Redesigning a nanobody against the SPP1 head-tail adaptor

The starting design is a nanobody that sits against both a strand and a helix of the head-tail adaptor of bacteriophage SPP1. All the structures and binding outcomes here come from prediction, and none has been measured.

Target: MLVQLLFSIFIKIIKTKQIMAKKTFKDTDGTSFQDVVITTSVANLTKIFGEPDNNNTGEDKVNFVWDMETDEGNVFTIYDWKVGRPLDLDEPVEWHIGARSRSIASDASYEILRELGNLFD

Starting nanobody: QVKLQESGGGLVQPGESLTLSCAVSVRDFIRRVMGWYRQAPGKQREMVASIVAGGILAYLDSVKGRFTVSRDNTKNTVKLQMNSLKPEDTAIYYCNAQIGPDGGVDQYWGQGTQVTVSS

Co-folded model of the target and the binder:
Amino acid sequence: MLVQLLFSIFIKIIKTKQIMAKKTFKDTDGTSFQDVVITTSVANLTKIFGEPDNNNTGEDKVNFVWDMETDEGNVFTIYDWKVGRPLDLDEPVEWHIGARSRSIASDASYEILRELGNLFD
Amino acid sequence: QVKLQESGGGLVQPGESLTLSCAVSVRDFIRRVMGWYRQAPGKQREMVASIVAGGILAYLDSVKGRFTVSRDNTKNTVKLQMNSLKPEDTAIYYCNAQIGPDGGVDQYWGQGTQVTVSS
């Protein structure tokens, strides 16, 4: 009885494991914009992925960058592009997805959107 | 169980429009991440447009302004309005539902609907 209950709880925990993108220290050489754009705020991305690299002055081509990897370990980047001003942390921004292929960027978008969806549970 | 049924595909000429629709049978539809993916012959499947609660949207930049994803939470449907269609948009289009963290399991796919844009 108790052992069967613990086994059922353990199986339930295993079944709730989710596909999750995460920040990475892997090399991002060879990534480029893959046509994928996600509209959300710096605040939302920070809640799900933690702090980005940033120089939020608007003087650079990029104000914020997350260096990321998919659940399968494929590298991608999330960044704003040529906004030309500092970003407000709560405003919607069009985030570019950089990757080595469109397929990786598509996988990354799935994982990003899953985490963003979880914010609104 | 979860069922996704696409409709609205067909053969059209460049510059014409189609509306794809996906009827979704799932509990708590409003919280799900819904999306449209496509796969052209010889290519890998790619995200085209996705919609999340809270007004969060994702698109391929090359379809932005031409395609609009929307959802109707009263009818549990997701639509993709495709305007100004180009031959490059030719593909099988699939509806996708991410089931969310409560079950820890899976996205679901429809069987696909063919969109052919020929000159």
């Amino acid at each position: 009885m108790l052992v069967q209950l613990l086994f059922s709880i353990f199986i339930k925990i295993i079944k709730t494991k989710q596909i999750m993108a995460k920040k990475t220290f892997k090399d991002t050489d060879g990534t480029s914009f893959q046509d994928v754009v996600i509209t959300t705020s710096v605040a939302n991305l920070t809640k799900i992925f933690g702090e980005p690299d940033n120089n939020n002055t608007g003087e650079d081509k990029v104000n914020f960058v997350w260096d990321m990897e998919t659940d399968e370990g494929n590298v991608f980047t999330i960044y704003d592009w040529k906004v030309g001003r500092p970003l407000d942390l709560d405003e919607p921004v069009e985030w570019h997805i950089g990757a080595r292929s469109r397929s990786i960027a598509s996988d990354a978008s799935y994982e990003i959107l899953r985490e963003l969806g979880n914010l609104f549970d | 169980q979860v069922k996704l049924q696409e409709s609205g595909g067909g053969l059209v000429q460049p510059g014409e429009s189609l509306t794809l629709s996906c009827a979704v049978s799932v509990r708590d539809f409003i919280r799900r991440v819904m999306g449209w993916y496509r796969q052209a012959p010889g290519k890998q499947r790619e995200m085209v447009a996705s919609i999340v609660a809270g007004g969060i949207l994702a698109y391929l930049d090359s379809v932005k302004g031409r395609f609009t994803v929307s959802r109707d939470n009263t009818k549990n449907t997701v639509k993709l309005q495709m305007n100004s269609l180009k031959p490059e948009d030719t593909a099988i289009y699939y509806c996708n539902a991410q089931i969310g963290p409560d079950g820890g399991v899976d996205q679901y796919w429809g069987q696909g609907t063919q969109v052919t844009v020929s000159s």

Numbering runs sequentially along each chain, without an antibody scheme. The binder's Leu57, Tyr59 and Asp61 pair backbone to backbone with the target's Thr39, Val37 and Asp35. Binder residues Val33, Val52 and Ala58 gather around the target's helical Leu113, while Gln98 in CDR3 rests against its Tyr110 and Arg114. Each trial makes replacements in the baseline, the best design so far.

Carrying A58R and G100Y, the binder is predicted to bind far worse than the baseline. Ala58 in CDR2 fitted against the target's Ile38 and Leu113, and Gly100 in CDR3 grazed its Arg114. The variant has no reliable pose, so crowding by either large side chain is only a guess.

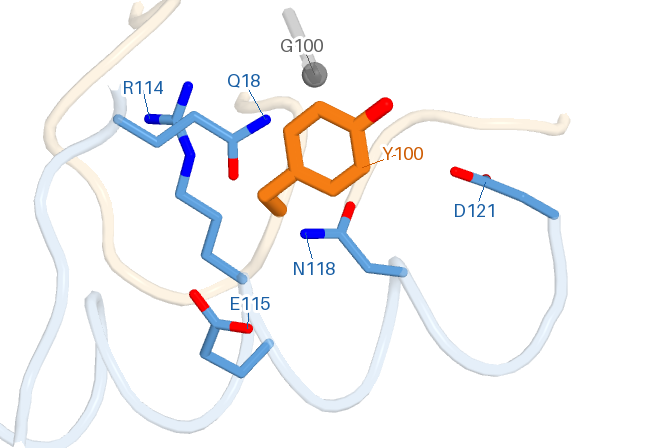
G100Y laid onto the earlier pose near target Arg114, Glu115 and Asn118, with the old residue gray, the new one orange and target residues blue. Each close-up shows one of several predicted models, with close polar atoms joined by dashes; some don't hold up in repeat predictions, and the text doesn't count them.

Incorporating G54E and D102R is expected to boost affinity. The old CDR2 glycine and CDR3 aspartate only brushed the target's Phe120 and Thr16, respectively, and neither new residue makes a steady contact. The binder's Val52 does gain nonpolar contact with target Leu116 and Phe120, but the new side chains offer no direct explanation. Both replacements enter the baseline.

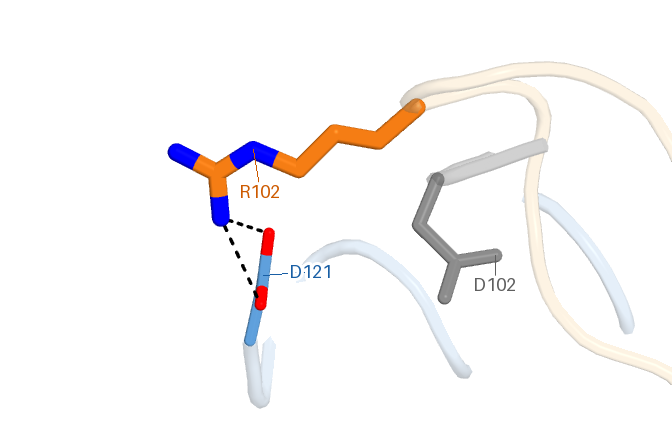
D102R, with the target's Asp121.

The Q98R and G100L variant is a much weaker predicted binder than the baseline. Leu100 leans on the target's Arg114 and Gly117, where glycine made little contact. Arg98 keeps the glutamine's contact with target Tyr110 but loses Arg114, perhaps through charge repulsion. Framework hydrogen bonds to target Ser103 and Ser106 also go.

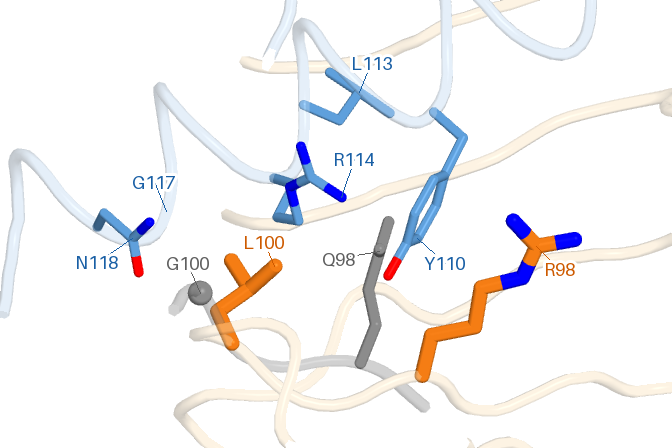
G100L and Q98R, with target Tyr110, Leu113, Arg114, Gly117 and Asn118.

Should G55M and P101K be made, modelled recognition of the target deteriorates sharply. Gly55 in CDR2 skimmed the target's Thr39 and Pro92, and Pro101 in CDR3 lay against its Arg114. No dependable pose emerges. Glycine and proline both shape loops, so either loss could matter.

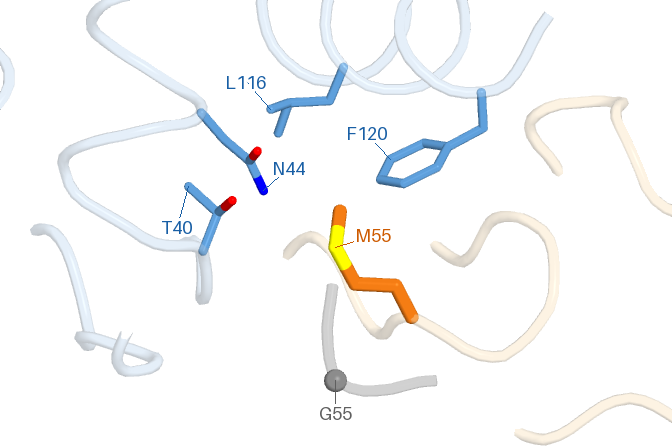
G55M laid onto the earlier pose, with target Thr40, Asn44, Leu116 and Phe120.

With Q98R and G103V, the binder is computed to bind worse than the baseline. Val103 reaches the target's Asp107, where glycine had no steady partner, but the pose shifts. Arg98 again loses target Arg114, and the same framework hydrogen bonds disappear. The repetition casts suspicion on Q98R without isolating it.

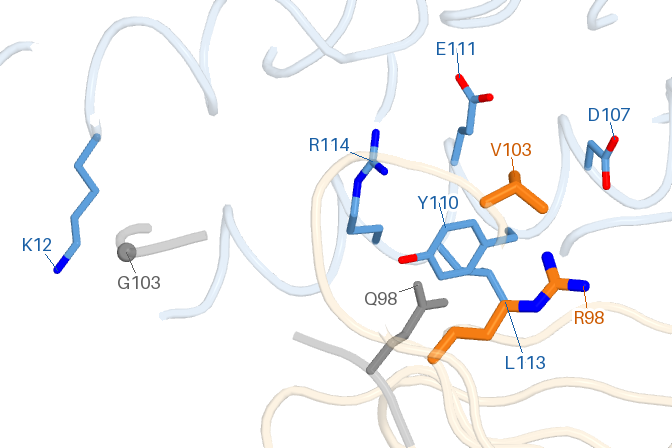
Q98R and G103V, with target residues including Asp107, Tyr110 and Arg114.

Incorporating R31I and L57V raises predicted affinity. Arg31 in CDR1, which began with a salt bridge to target Asp121, was by now hardly touching it, and Ile31 has no steady contact. The neighboring Arg32 takes up that bridge and lies against target Gly117. Val57 keeps the backbone bond to target Thr39, and valine generally suits strands. Either replacement could be responsible, and both carry forward. In this new baseline, the binder's Arg102 also bridges to Asp121 and hydrogen-bonds to the backbone of target Asn118.

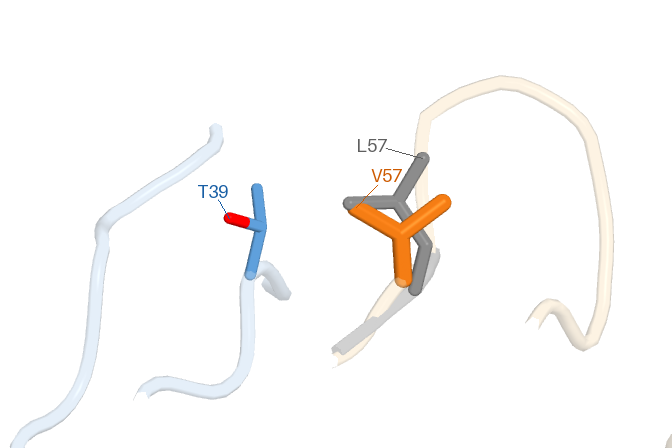
L57V, with the target's Thr39.

The R32N and V57I variant is predicted to be a weaker binder than the baseline. Ile57 preserves the backbone bond to target Thr39. Asn32 hydrogen-bonds to target Asn118 but gives up arginine's hold on Gly117 and Asp121, possibly because it is too short.

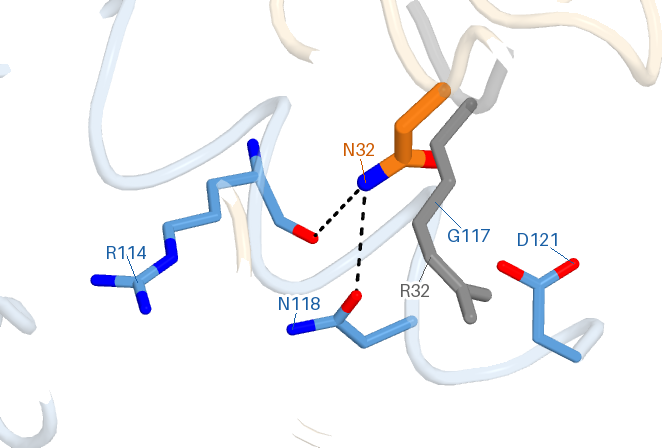
R32N, with target Arg114, Gly117, Asn118 and Asp121.

Should R102G and G103D be made, recognition is expected to continue about unaltered. Gly102 loses the salt bridge to target Asp121 but bonds to Asn118 through its backbone. Asp103, like the glycine before it, only grazes target Arg114. The bridge from binder position 102 looks dispensable here.

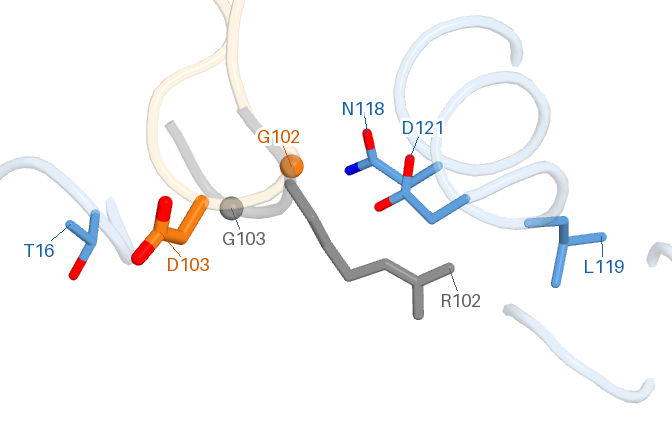
R102G and G103D, with target Thr16, Asn118, Leu119 and Asp121.

Carrying V33D and R102G, the binder is modelled as binding worse than the baseline. This time Gly102 loses both target Asp121 and Asn118, just brushing Thr16. In CDR1, Asp33 scarcely reaches the target Leu113 that valine sat against. Since R102G was tolerated before, a charge beside that leucine is the likelier problem.

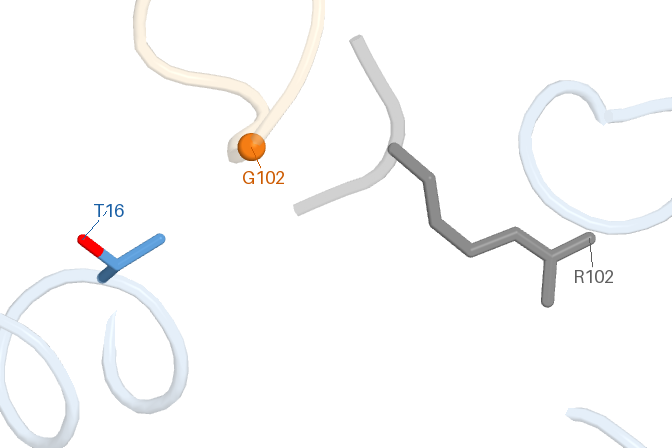
R102G, with the old binder laid onto the new pose, beside target Thr16.

Incorporating G55K and A58G greatly reduces predicted affinity. Gly55 lay lightly against target Thr39, and Ala58 nestled against Ile38 and Leu113. The variant finds no convincing pose. Glycine at 58 removes a methyl group and may loosen the strand, though lysine at 55 could equally be the cause.

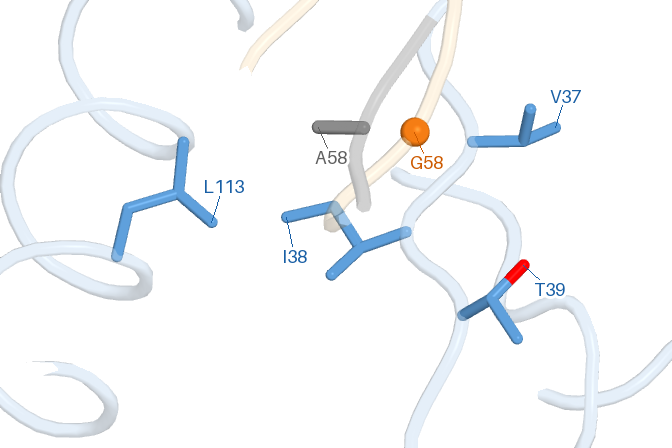
A58G laid onto the earlier pose, with target Val37, Ile38, Thr39 and Leu113.

The R32Y and V57T variant is a far weaker binder than the baseline in the prediction. Tyr32 has no steady contact in place of arginine's bridge to target Asp121, and Thr57 loses the backbone bond to Thr39. The pose shifts, and the binder's Val33 leaves target Leu113, so both the strand and the helix contacts suffer.

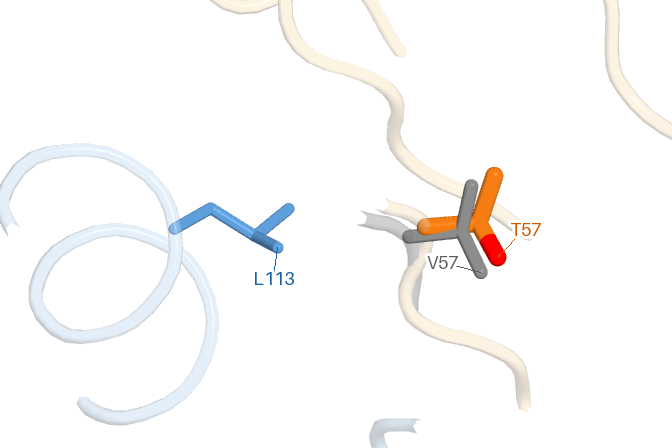
V57T, with the old binder laid onto the new pose, beside target Leu113.

Should V33Y and G103R be made, computed recognition falls steeply. Tyr33 still meets target Leu113, while Arg103 makes no steady contact where glycine had light ones. The pose moves, and the binder's Arg32 no longer nestles against target Gly117 and Asp121. The ring may be too bulky for valine's place.

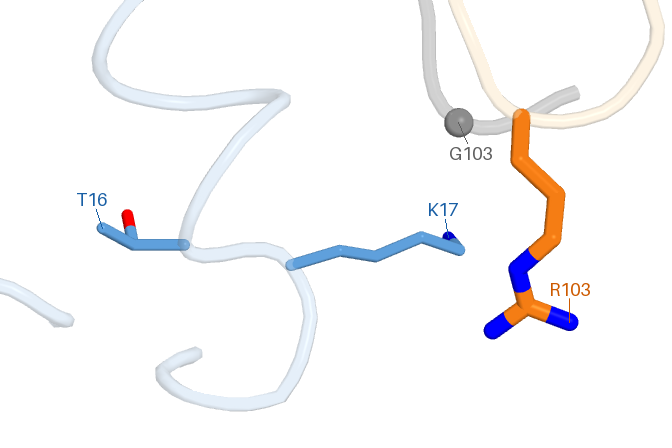
G103R, with target Thr16 and Lys17.

Carrying Y59V and G104L, the binder is expected to bind much like the baseline. Val59 keeps tyrosine's backbone bond to target Val37, suggesting that the ring is not needed. Leu104 in CDR3 only brushes target Arg114, adding little over a glycine with no steady contact.

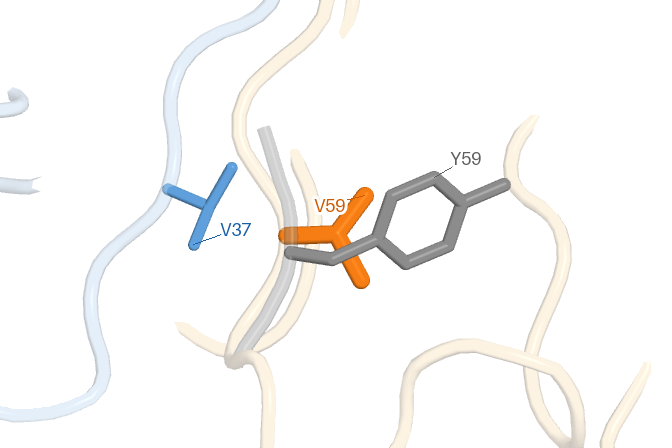
Y59V, with the target's Val37.

Incorporating I56A and Q98A leaves predicted affinity about the same. In CDR2, Ala56 touches target Leu116 instead of isoleucine's partner, Phe120. Ala98 keeps target Tyr110 and loses Arg114. Small side chains seem acceptable at both positions, and losing that Arg114 contact probably does not by itself explain the Q98R results.

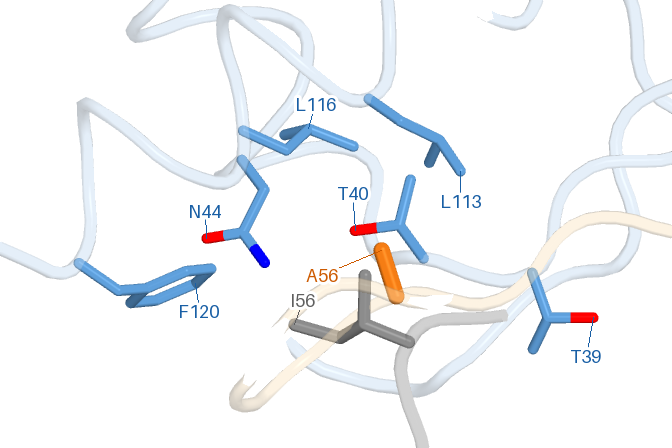
I56A, with target residues including Thr40, Leu116 and Phe120.

The R32Q and D106N variant is essentially no different from the baseline in modelled binding. Gln32 stays against target Gly117 and Asp121, replacing the salt bridge with hydrogen bonds to Asn118 and Asp121. Asn106 in CDR3 gives up only a faint touch on target Tyr110. Alongside the asparagine and tyrosine results, this suggests that reach and flexibility matter more than charge at position 32.

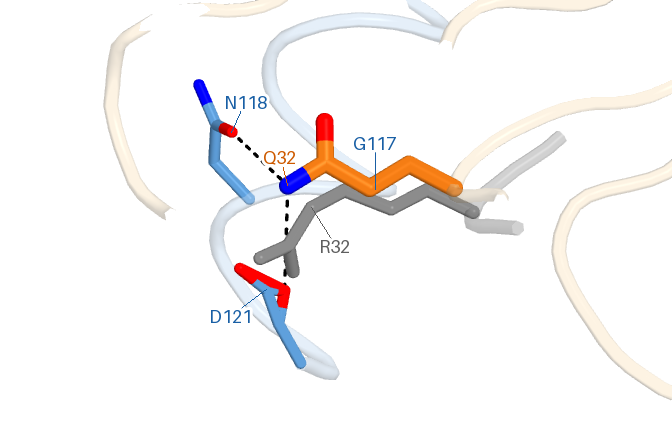
R32Q, with target Gly117, Asn118 and Asp121.

Should I56W and Q98F be made, recognition is predicted to deteriorate badly. Trp56 adds target Thr40 and Leu116 to isoleucine's Phe120 contact, while Phe98 keeps Tyr110 but loses Arg114. The binder's Arg32, Val52 and Gln107 all lose contacts with the target's helix. Where alanines were tolerated, large rings may wedge the surfaces apart.

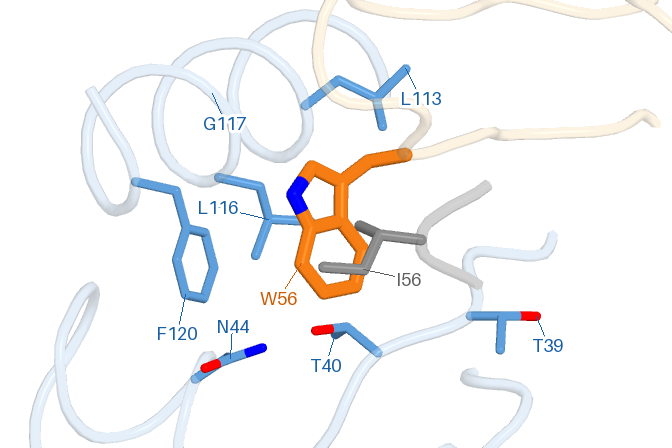
I56W, with target residues including Thr40, Leu116 and Phe120.

With V52H and Y59F, the binder is computed to bind far worse than the baseline. Val52 fitted against target Leu113 and Leu116, whereas His52 hardly touches Leu113. The pose shifts and Phe59 loses the backbone bond to target Val37. Because valine was tolerated at 59, the bulkier, polar histidine is the stronger suspect.

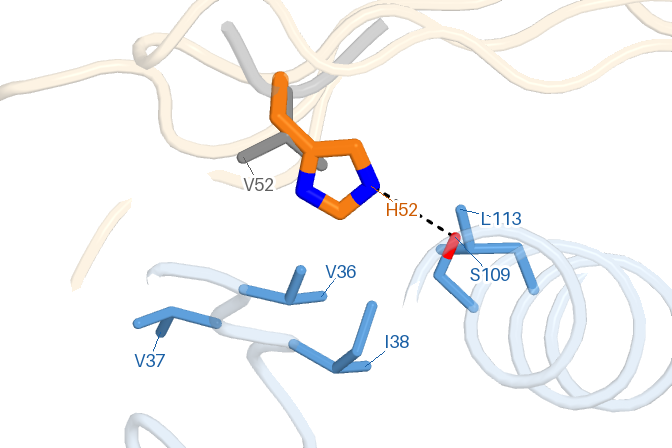
V52H, with the old binder laid onto the new pose, near target Ile38, Ser109 and Leu113.

Incorporating I56L and V57I lowers expected affinity. Leu56 keeps target Phe120 and adds Thr40, and Ile57 retains the Thr39 backbone bond, though the binder's Arg32 sits less snugly against target Asp121. The contacts explain little, but V57I was also in an earlier weaker variant.

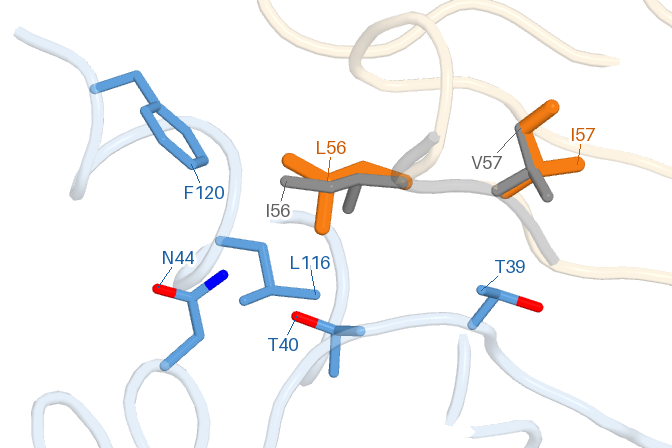
I56L and V57I, with target residues including Thr39, Thr40 and Phe120.

The best design overall carries R31I, G54E, L57V and D102R, and is predicted to bind far better than the start, with a confidently modelled interface.

Final nanobody: QVKLQESGGGLVQPGESLTLSCAVSVRDFIIRVMGWYRQAPGKQREMVASIVAEGIVAYLDSVKGRFTVSRDNTKNTVKLQMNSLKPEDTAIYYCNAQIGPRGGVDQYWGQGTQVTVSS

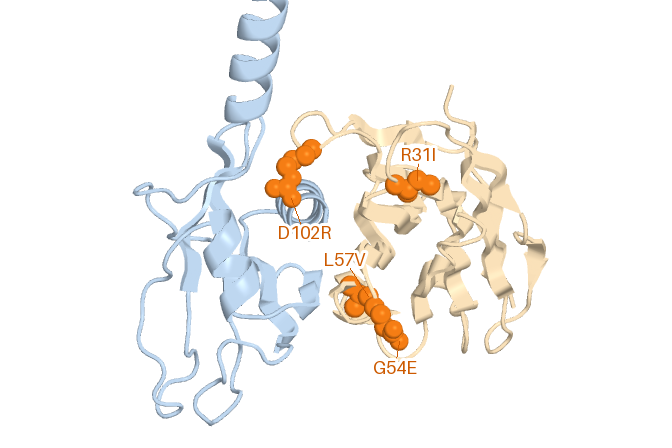
The whole final complex, with the target pale blue, the binder pale orange and side chains that differ from the start as orange spheres.

The predictions favor a binder whose positions 57, 59 and 61 pair with the backbone of target Thr39, Val37 and Asp35, with valine preferred at 57 and either tyrosine or valine at 59. Around target Leu113 they favor compact nonpolar residues: Val33, Val52 and Ala58. Binder position 32 suits a long, flexible hydrogen-bond donor, arginine or glutamine, that reaches target Asp121, while the bridge from binder Arg102 appears optional. The framework retains salt bridges from Glu46 to target Arg102 and from Lys64 to target Glu94.

Because replacements came in pairs, the cautions are inferences. The predictions favor keeping the binder's Gly55 and Gly100, and avoiding charge or bulk around target Leu113, large rings at binder positions 56 and 98, and arginine at 98 beside target Arg114.